Researcher: The target is a PilT domain protein from Geodermatophilaceae: MRVLLDTHALVWAATTPERLGSGADVLADADVRLVSAVSIWELAIKQHLGKLSVGSDVRVWTRRVTSELVLDHLPVTADHAAAVEHLPDVHRDPFDRLLVAQAVAEGAVLLTADDRLTAYGDVVRLVG

The starting design is an 87-residue minibinder: GVEEFKKEMKEKFEEAGKELGLSEDEFDEFYEDFEKQFEALLKILLDFMEEQNLSEEEQEVYFFVFEQYAEMLFEDEAEEWLEEKNS

Structure prediction before any mutation:
Amino acid sequence: MRVLLDTHALVWAATTPERLGSGADVLADADVRLVSAVSIWELAIKQHLGKLSVGSDVRVWTRRVTSELVLDHLPVTADHAAAVEHLPDVHRDPFDRLLVAQAVAEGAVLLTADDRLTAYGDVVRLVG
Amino acid sequence: GVEEFKKEMKEKFEEAGKELGLSEDEFDEFYEDFEKQFEALLKILLDFMEEQNLSEEEQEVYFFVFEQYAEMLFEDEAEEWLEEKNS
């Protein structure tokens, strides 16, 4: 199974994996563990705004976490952005909408702590 | 380029402010601080993209997503600011 971590799930996996609950097993058993460039960018924005912190430079933190958790980097493509147009209007956050579109396009399950995203269906797995 | 993007975004923020009920004076007052925040976030985007050696198409995706986020941020903060001002 291929999994894609959203931004909060990434931070939990790196810092407090017990908060993932059963999502920790899903992540550990995955064949491919993806982290999107979009999530790293979101983290940098939210750390600047004081809404989320990893306690260090996001770029340095990300390189370490990617290595430690054996994550594959997922760049954003024009095809991913185009797929957003086919999503129902469940919610407004453009980072989350793009992550769902990426999960669909990549045949991955999106691991998220945001229960509003479960409205997108089986592509989303709630953790936490 | 970047200066054209900033100009286009300001026009979008002006229109959004009008839809939220901000007068021109209220927009100018709110935007003074919001603009600094917007430009700081734009710098984060530009630095992030530079480190990745992105194609033109990939850069366009980042700008598109950033535009959507910045509009959402503007609307949320402008609504909060207006509510506080009127309370």
């Amino acid at each position: 199974m291929r999994v894609l971590l959203d931004t909060h799930a990434l931070v939990w996996a790196a810092t407090t994996p017990e908060r993932l609950g059963s999502g920790a097993d899903v992540l550990a058993d995955a064949d491919v563990r993806l982290v999107s460039a979009v999530s790293i960018w979101e983290l940098a924005i939210k750390q600047h705004l004081g809404k989320l912190s990893v306690g260090s430079d996001v770029r340095v933190w990300t390189r370490r976490v990617t290595s430690e958790l054996v994550l594959d980097h997922l760049p954003v493509t024009a095809d991913h952005a185009a797929a957003v147009e086919h999503l129902p209007d469940v919610h407004r956050d453009p980072f989350d909408r793009l992550l769902v579109a990426q999960a669909v396009a990549e045949g991955a399950v999106l691991l998220t702590a945001d229960d509003r995203l479960t409205a997108y269906g089986d592509v989303v797995r709630l953790v936490g | 380029g970047v200066e054209e993007f900033k100009k286009e975004m300001k026009e979008k923020f002006e229109e959004a402010g009008k839809e939220l009920g901000l007068s021109e004076d209220e927009f100018d007052e709110f935007y003074e601080d919001f603009e600094k925040q917007f430009e700081a976030l734009l710098k984060i985007l530009l630095d992030f993209m530079e480190e990745q050696n992105l194609s033109e198409e990939e850069q366009e995706v980042y700008f598109f997503v950033f535009e959507q986020y910045a509009e959402m941020l503007f609307e949320d903060e402008a609504e909060e600011w207006l509510e506080e001002k009127n309370s």

Where do they meet?

Modeller: The binder's second and third helices cover a largely hydrophobic patch that includes target W41, I45, L49, V76, P94 and F95. Binder E51 and E75 form salt bridges with target R59 and R92, respectively. Every structure and outcome here is a computed prediction, not a laboratory measurement.

Researcher: In the binder, Q52 grazes target A37 and F66 rests against target W41. Is the Q52E/F66Y mutant's binding stronger or weaker?

Modeller: Far weaker, as predicted. Y66 still meets W41, while E52 has no lasting contact. These small differences don't explain so large a drop.

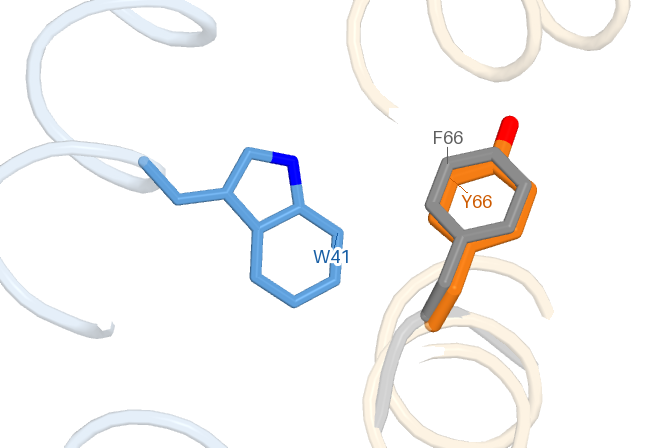
F66Y beside target W41, with the old side chain gray, the new one orange and target residues blue. In every panel, a dashed line is a polar contact in that particular model; only those that persist from model to model count as bonds in the text.

Researcher: What would you expect from L41T/F48H/Q52E? Binder L41 touches target I45 and L49, F48 covers target A37, I40 and W41, and Q52 brushes A37.

Modeller: Expect much weaker binding. The mutant has no reliable placement on the target. Small, polar threonine may cover I45 and L49 poorly, but its effect can't be separated from the others.

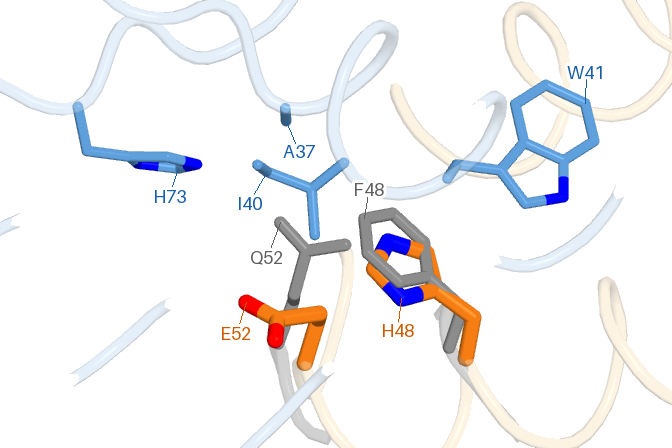
F48H and Q52E with target A37, I40, W41 and H73.

Researcher: What's the verdict on F48H/E58Q? It replaces that same phenylalanine along with binder E58, which only just reaches target V76.

Modeller: Favourable: predicted binding improves, and this becomes the working design. Binder H48 lies against target A37 and W41, and Q58 hydrogen-bonds to the V76 backbone. Binder A40 also gains contact with target H48, and binder I44 with target I45. Unlike glutamate, glutamine can donate a hydrogen bond, which may help, though either mutation could be responsible.

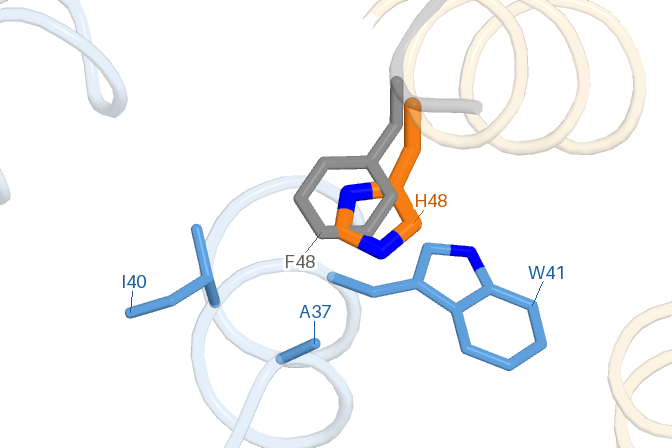
F48H with target A37, I40 and W41.

Researcher: Does Q37I/I44M/E51Y make it a weaker binder? Binder Q37 touches target L49, I44 sits against target A44, I45 and H48, and E51 pairs with target R59.

Modeller: Yes, far weaker in the prediction, with no dependable bound arrangement. A poor fit for the longer methionine is one possibility, but no single mutation can be blamed.

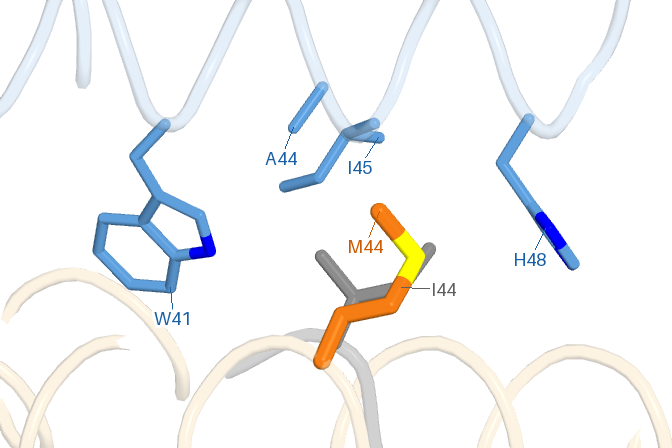
I44M with target W41, A44, I45 and H48.

Researcher: Binder L45 and H48 both touch target W41, with H48 also reaching target A37, while Q52 skims target A37 and H73. Is L45K/H48F/Q52K stronger or weaker?

Modeller: Predicted to be much weaker, and the complex is uncertain. Lysine at 45 would put a charge against a hydrophobic ring system, a plausible cost, although the other two mutations may contribute.

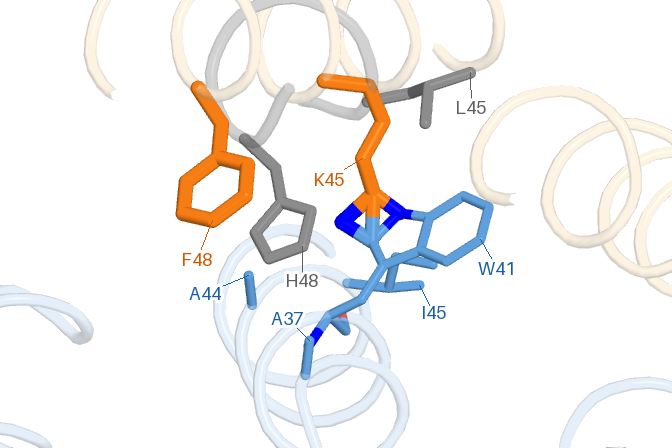
H48F and L45K with target A37, W41, A44 and I45.

Researcher: What would you expect from Q37N/E51R, given that binder Q37 touches target L49 and E51 bridges to target R59?

Modeller: Expect roughly unchanged binding. The shorter N37 loses its contact, and R51 lies against R59 despite their like charges. Neither original interaction seems essential, perhaps because water screens charges at an interface's edge. The working design stays as it is.

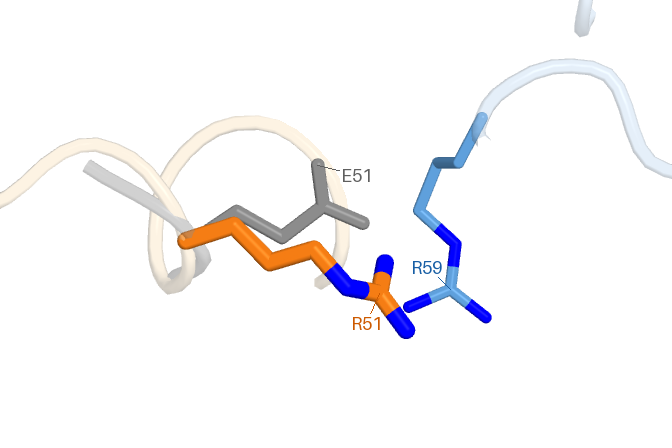
E51R beside target R59.

Researcher: Binder E57 touches target A78, while E75 and D76 both form salt bridges with target R92. What's the verdict on E57D/E75K/D76Y?

Modeller: Unfavourable, with far weaker predicted binding and no trustworthy placement. Removing both acidic partners of R92 and putting a positive charge nearby is a likely cause, though E57D could matter too.

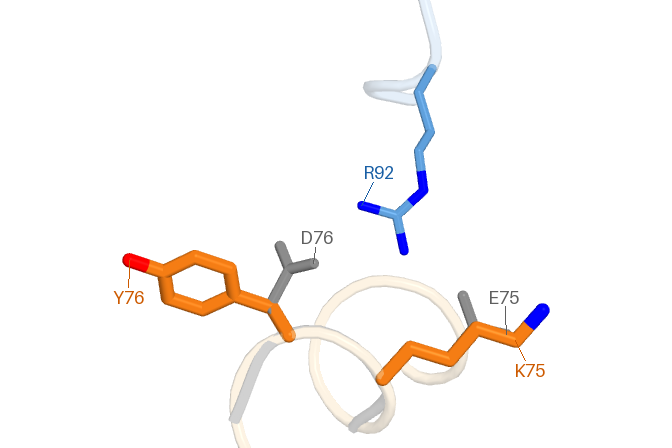
D76Y and E75K near target R92, with the mutant laid onto the earlier design's pose.

Researcher: Does L41F/Q68F weaken binding? Binder L41 covers target I45 and L49, and Q68 leans on target P94.

Modeller: Yes, the predicted loss is large, and the binder finds no convincing position. Two bulky rings may crowd surfaces that already meet closely, since hydrophobic side chains help only where they fit.

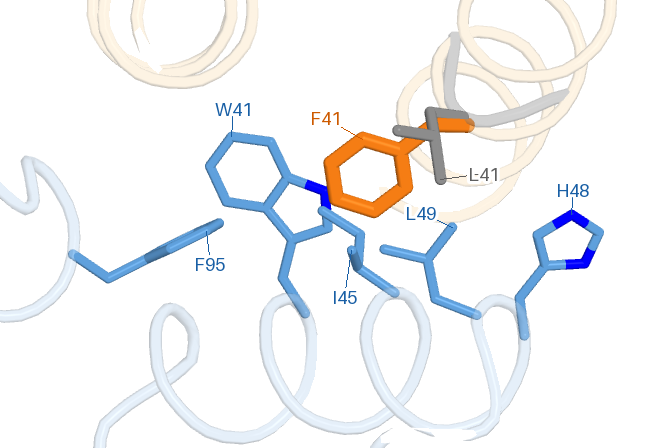
L41F laid onto the earlier design's pose, with target W41, I45, H48, L49 and F95.

Researcher: Binder V61 touches target A81, Y62 touches target W41 and V76, and E75 pairs with target R92. Stronger or weaker for V61I/Y62H/E75Q?

Modeller: Weaker, as modelled. I61 reaches both V76 and A81, but H62 keeps only W41, Q75 loses the salt bridge, and binder H48 loses target A37. The smaller ring and missing charge may outweigh whatever isoleucine adds.

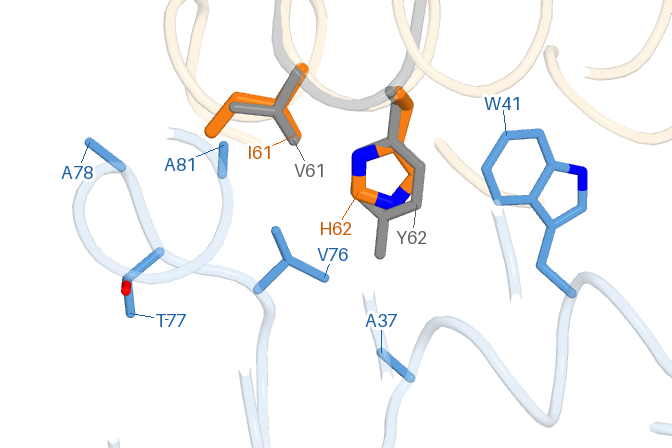
V61I and Y62H with target residues including W41, V76 and A81.

Researcher: What would you expect from S23T/Y31L/L54A? Binder S23 and L54 are in loops, Y31 is in the second helix, and none consistently touches the target.

Modeller: Expect stronger binding, probably, and all three join the working design. The new residues make no lasting target contact either, though binder H48 now reaches target I40. The mutations may subtly adjust how the helices sit, but the contacts don't show how, or which one matters.

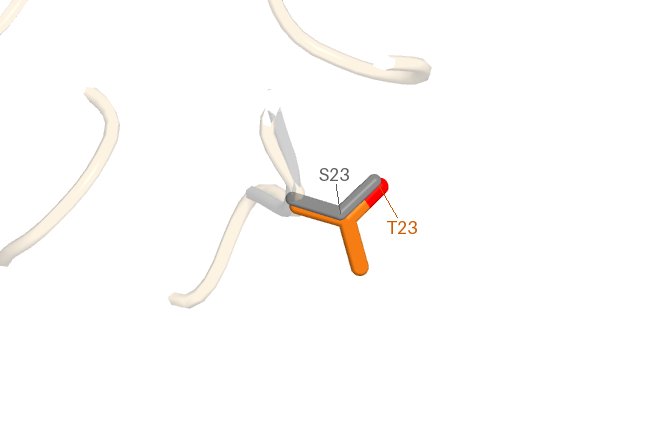
S23T, with no target residue close enough to be drawn.

Researcher: Binder L45 and F66 both press against target W41. What's the verdict on L45Y/F66P?

Modeller: Unfavourable: computed binding is far weaker, with no well-defined complex. Proline lacks the backbone hydrogen a helix needs and may disrupt the third helix, while tyrosine may be too large for the space at 45.

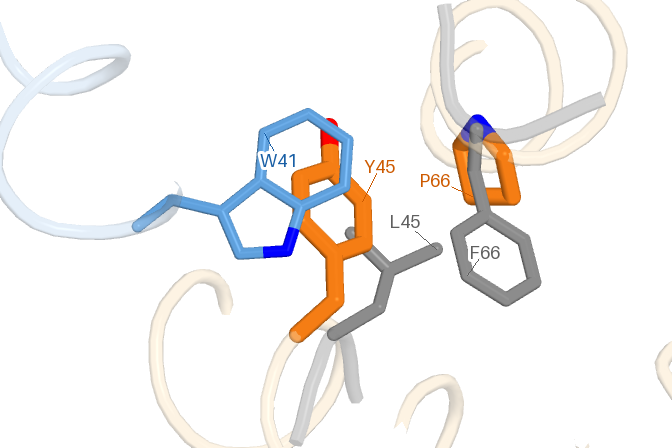
L45Y and F66P around target W41, with the mutant laid onto the earlier design's pose.

Researcher: Does E50A/Q52E/E79K make a weaker binder? Binder Q52 now hydrogen-bonds to target H73, while E50 and E79 have no regular target partners.

Modeller: Not weaker, just about equivalent in the prediction. E52 keeps the bond to H73 and adds a salt bridge with target R59. That extra pairing brings no evident net gain, so the mutations aren't kept.

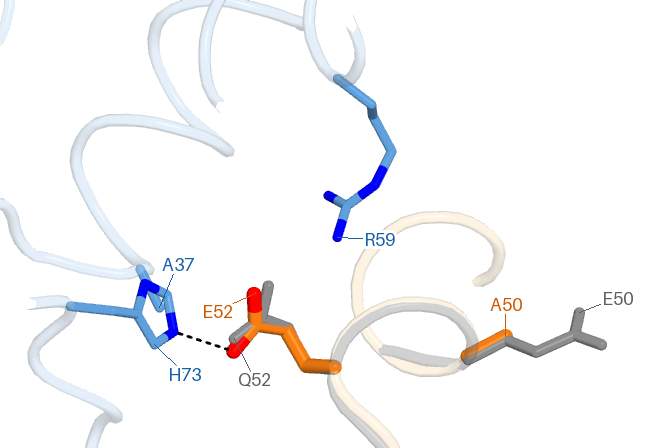
Q52E and E50A with target A37, R59 and H73.

Researcher: Is E50A/F66Y stronger or weaker? Binder E50 makes no lasting target contact, and F66 sits against target W41.

Modeller: Neither; predicted binding is about equal. Y66 retains the W41 contact, suggesting that the added hydroxyl can be accommodated in this design.

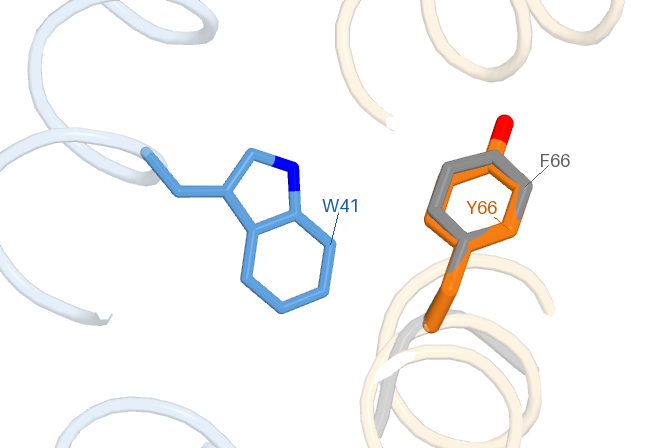
F66Y beside target W41.

Researcher: Binder Q58 touches target V76 and hydrogen-bonds to its backbone, and F66 meets target W41. What would you expect from Q58N/F66M?

Modeller: Expect little change in binding. N58 hydrogen-bonds to the backbone of target V76 and A78 and touches T77. M66 stays against W41, and binder Q52 gains contact with target A37. A shorter amide and a flexible hydrophobic chain seem able to do the same jobs, so the working design stands.

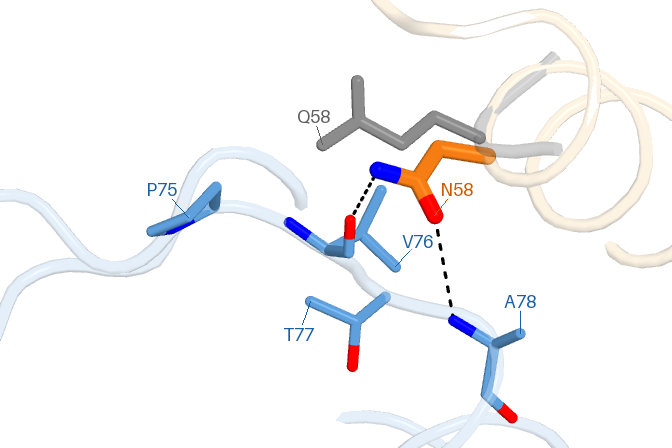
Q58N with target P75, V76, T77 and A78.

Researcher: What's the verdict on Q52E/F64K/F66Y? Binder Q52 bonds to target H73, F64 has no regular target contact, and F66 touches target W41.

Modeller: Neutral, with predicted binding essentially unchanged. E52 keeps the H73 bond and touches target A37, K64 stays unengaged, and Y66 keeps W41. Q52E/F66Y fares badly in the starting design, so its effect apparently depends on the surrounding sequence.

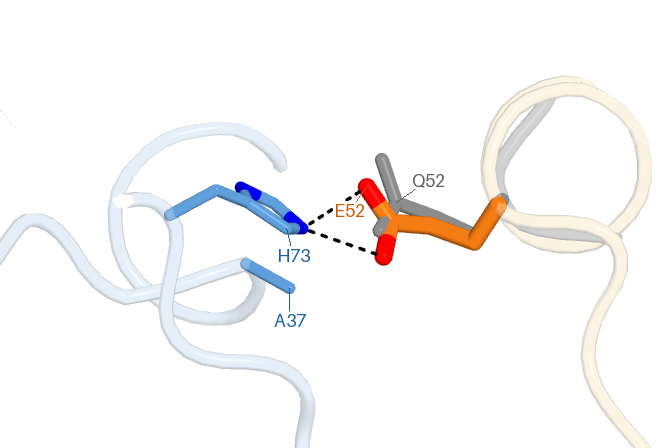
Q52E with target A37 and H73.

Researcher: Does L41V/E51R/F66L weaken the binder? Its L41 spans target I45 and L49, E51 lies against target R59, and F66 against target W41.

Modeller: Yes, it is predicted to be weaker. V41 reaches only I45, R51 sits by the like-charged R59, L66 keeps W41, and binder H48 loses target I40. Since E51R is tolerated in another mutant, suspicion falls on the shorter valine, though F66L may share the cost.

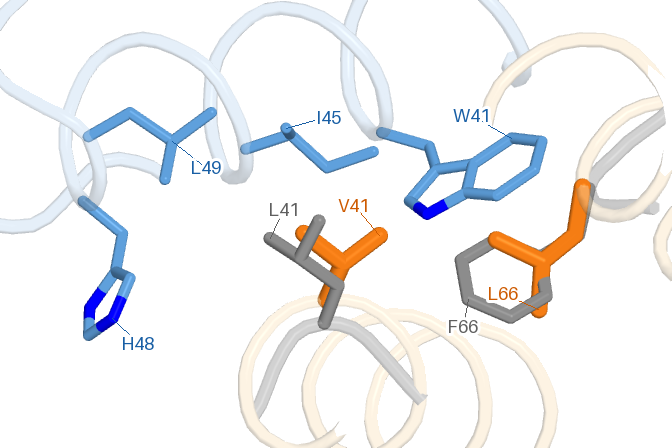
L41V and F66L with target W41, I45, H48 and L49.

Researcher: Binder E51 touches target R59, and Y69 spans target I45, P94 and F95. Stronger or weaker for E51M/Y69K?

Modeller: Weaker, by prediction. M51 still touches R59. K69 keeps P94 and F95 and forms a salt bridge with target D93, but loses I45, while binder L41 loses target L49. The new charge pair probably doesn't repay the lost hydrophobic coverage.

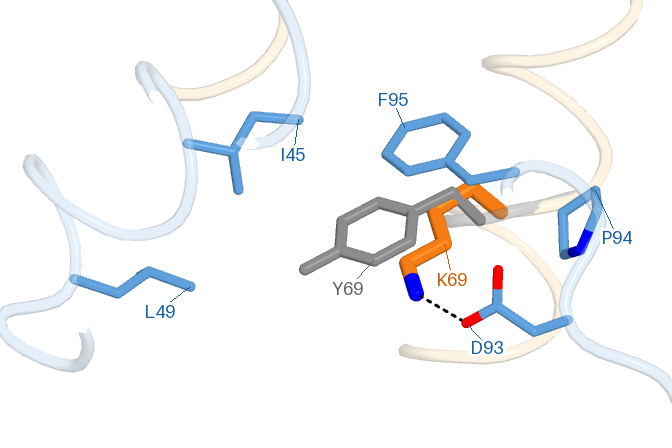
Y69K with target I45, L49, D93, P94 and F95.

Researcher: Which design comes out best overall?

Modeller: The one carrying F48H/E58Q and S23T/Y31L/L54A. Its interface is confidently modelled, and its predicted binding is far better than the starting design's: GVEEFKKEMKEKFEEAGKELGLTEDEFDEFLEDFEKQFEALLKILLDHMEEQNASEEQQEVYFFVFEQYAEMLFEDEAEEWLEEKNS

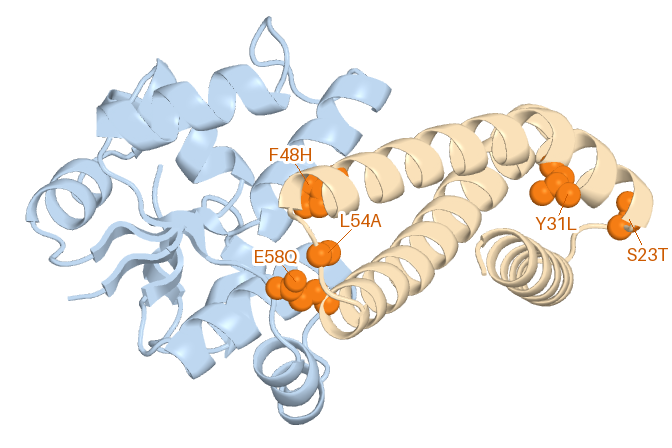
The final complex, with the target pale blue, the binder pale orange and side chains that differ from the start as orange spheres.

Researcher: What does this target want from a binder?

Modeller: The predictions favour two helices presenting closely fitted hydrophobic side chains. Binder L45, Y62, V65 and F66 surround target W41. Binder L41, I44 and Y69 cover target I45, while V65, Q68, Y69 and M72 meet target P94. Leucine looks the best size tried at 41, and tyrosine is preferred at 62 and 69, whereas 66 can also take tyrosine or methionine.

Around that core, they favour binder H48, which hydrogen-bonds to the backbone of target A37 in the final design, an amide at 58 for the backbone of target V76, and acids at 75 and 76 facing target R92. Charge pairing with target R59 seems optional.

They disfavour mutants that put lysine into the hydrophobic patch, shrink or enlarge binder L41, place proline in a contact helix, or take away the partners of target R92. Because the mutations come in groups, each preference at a single position remains an inference.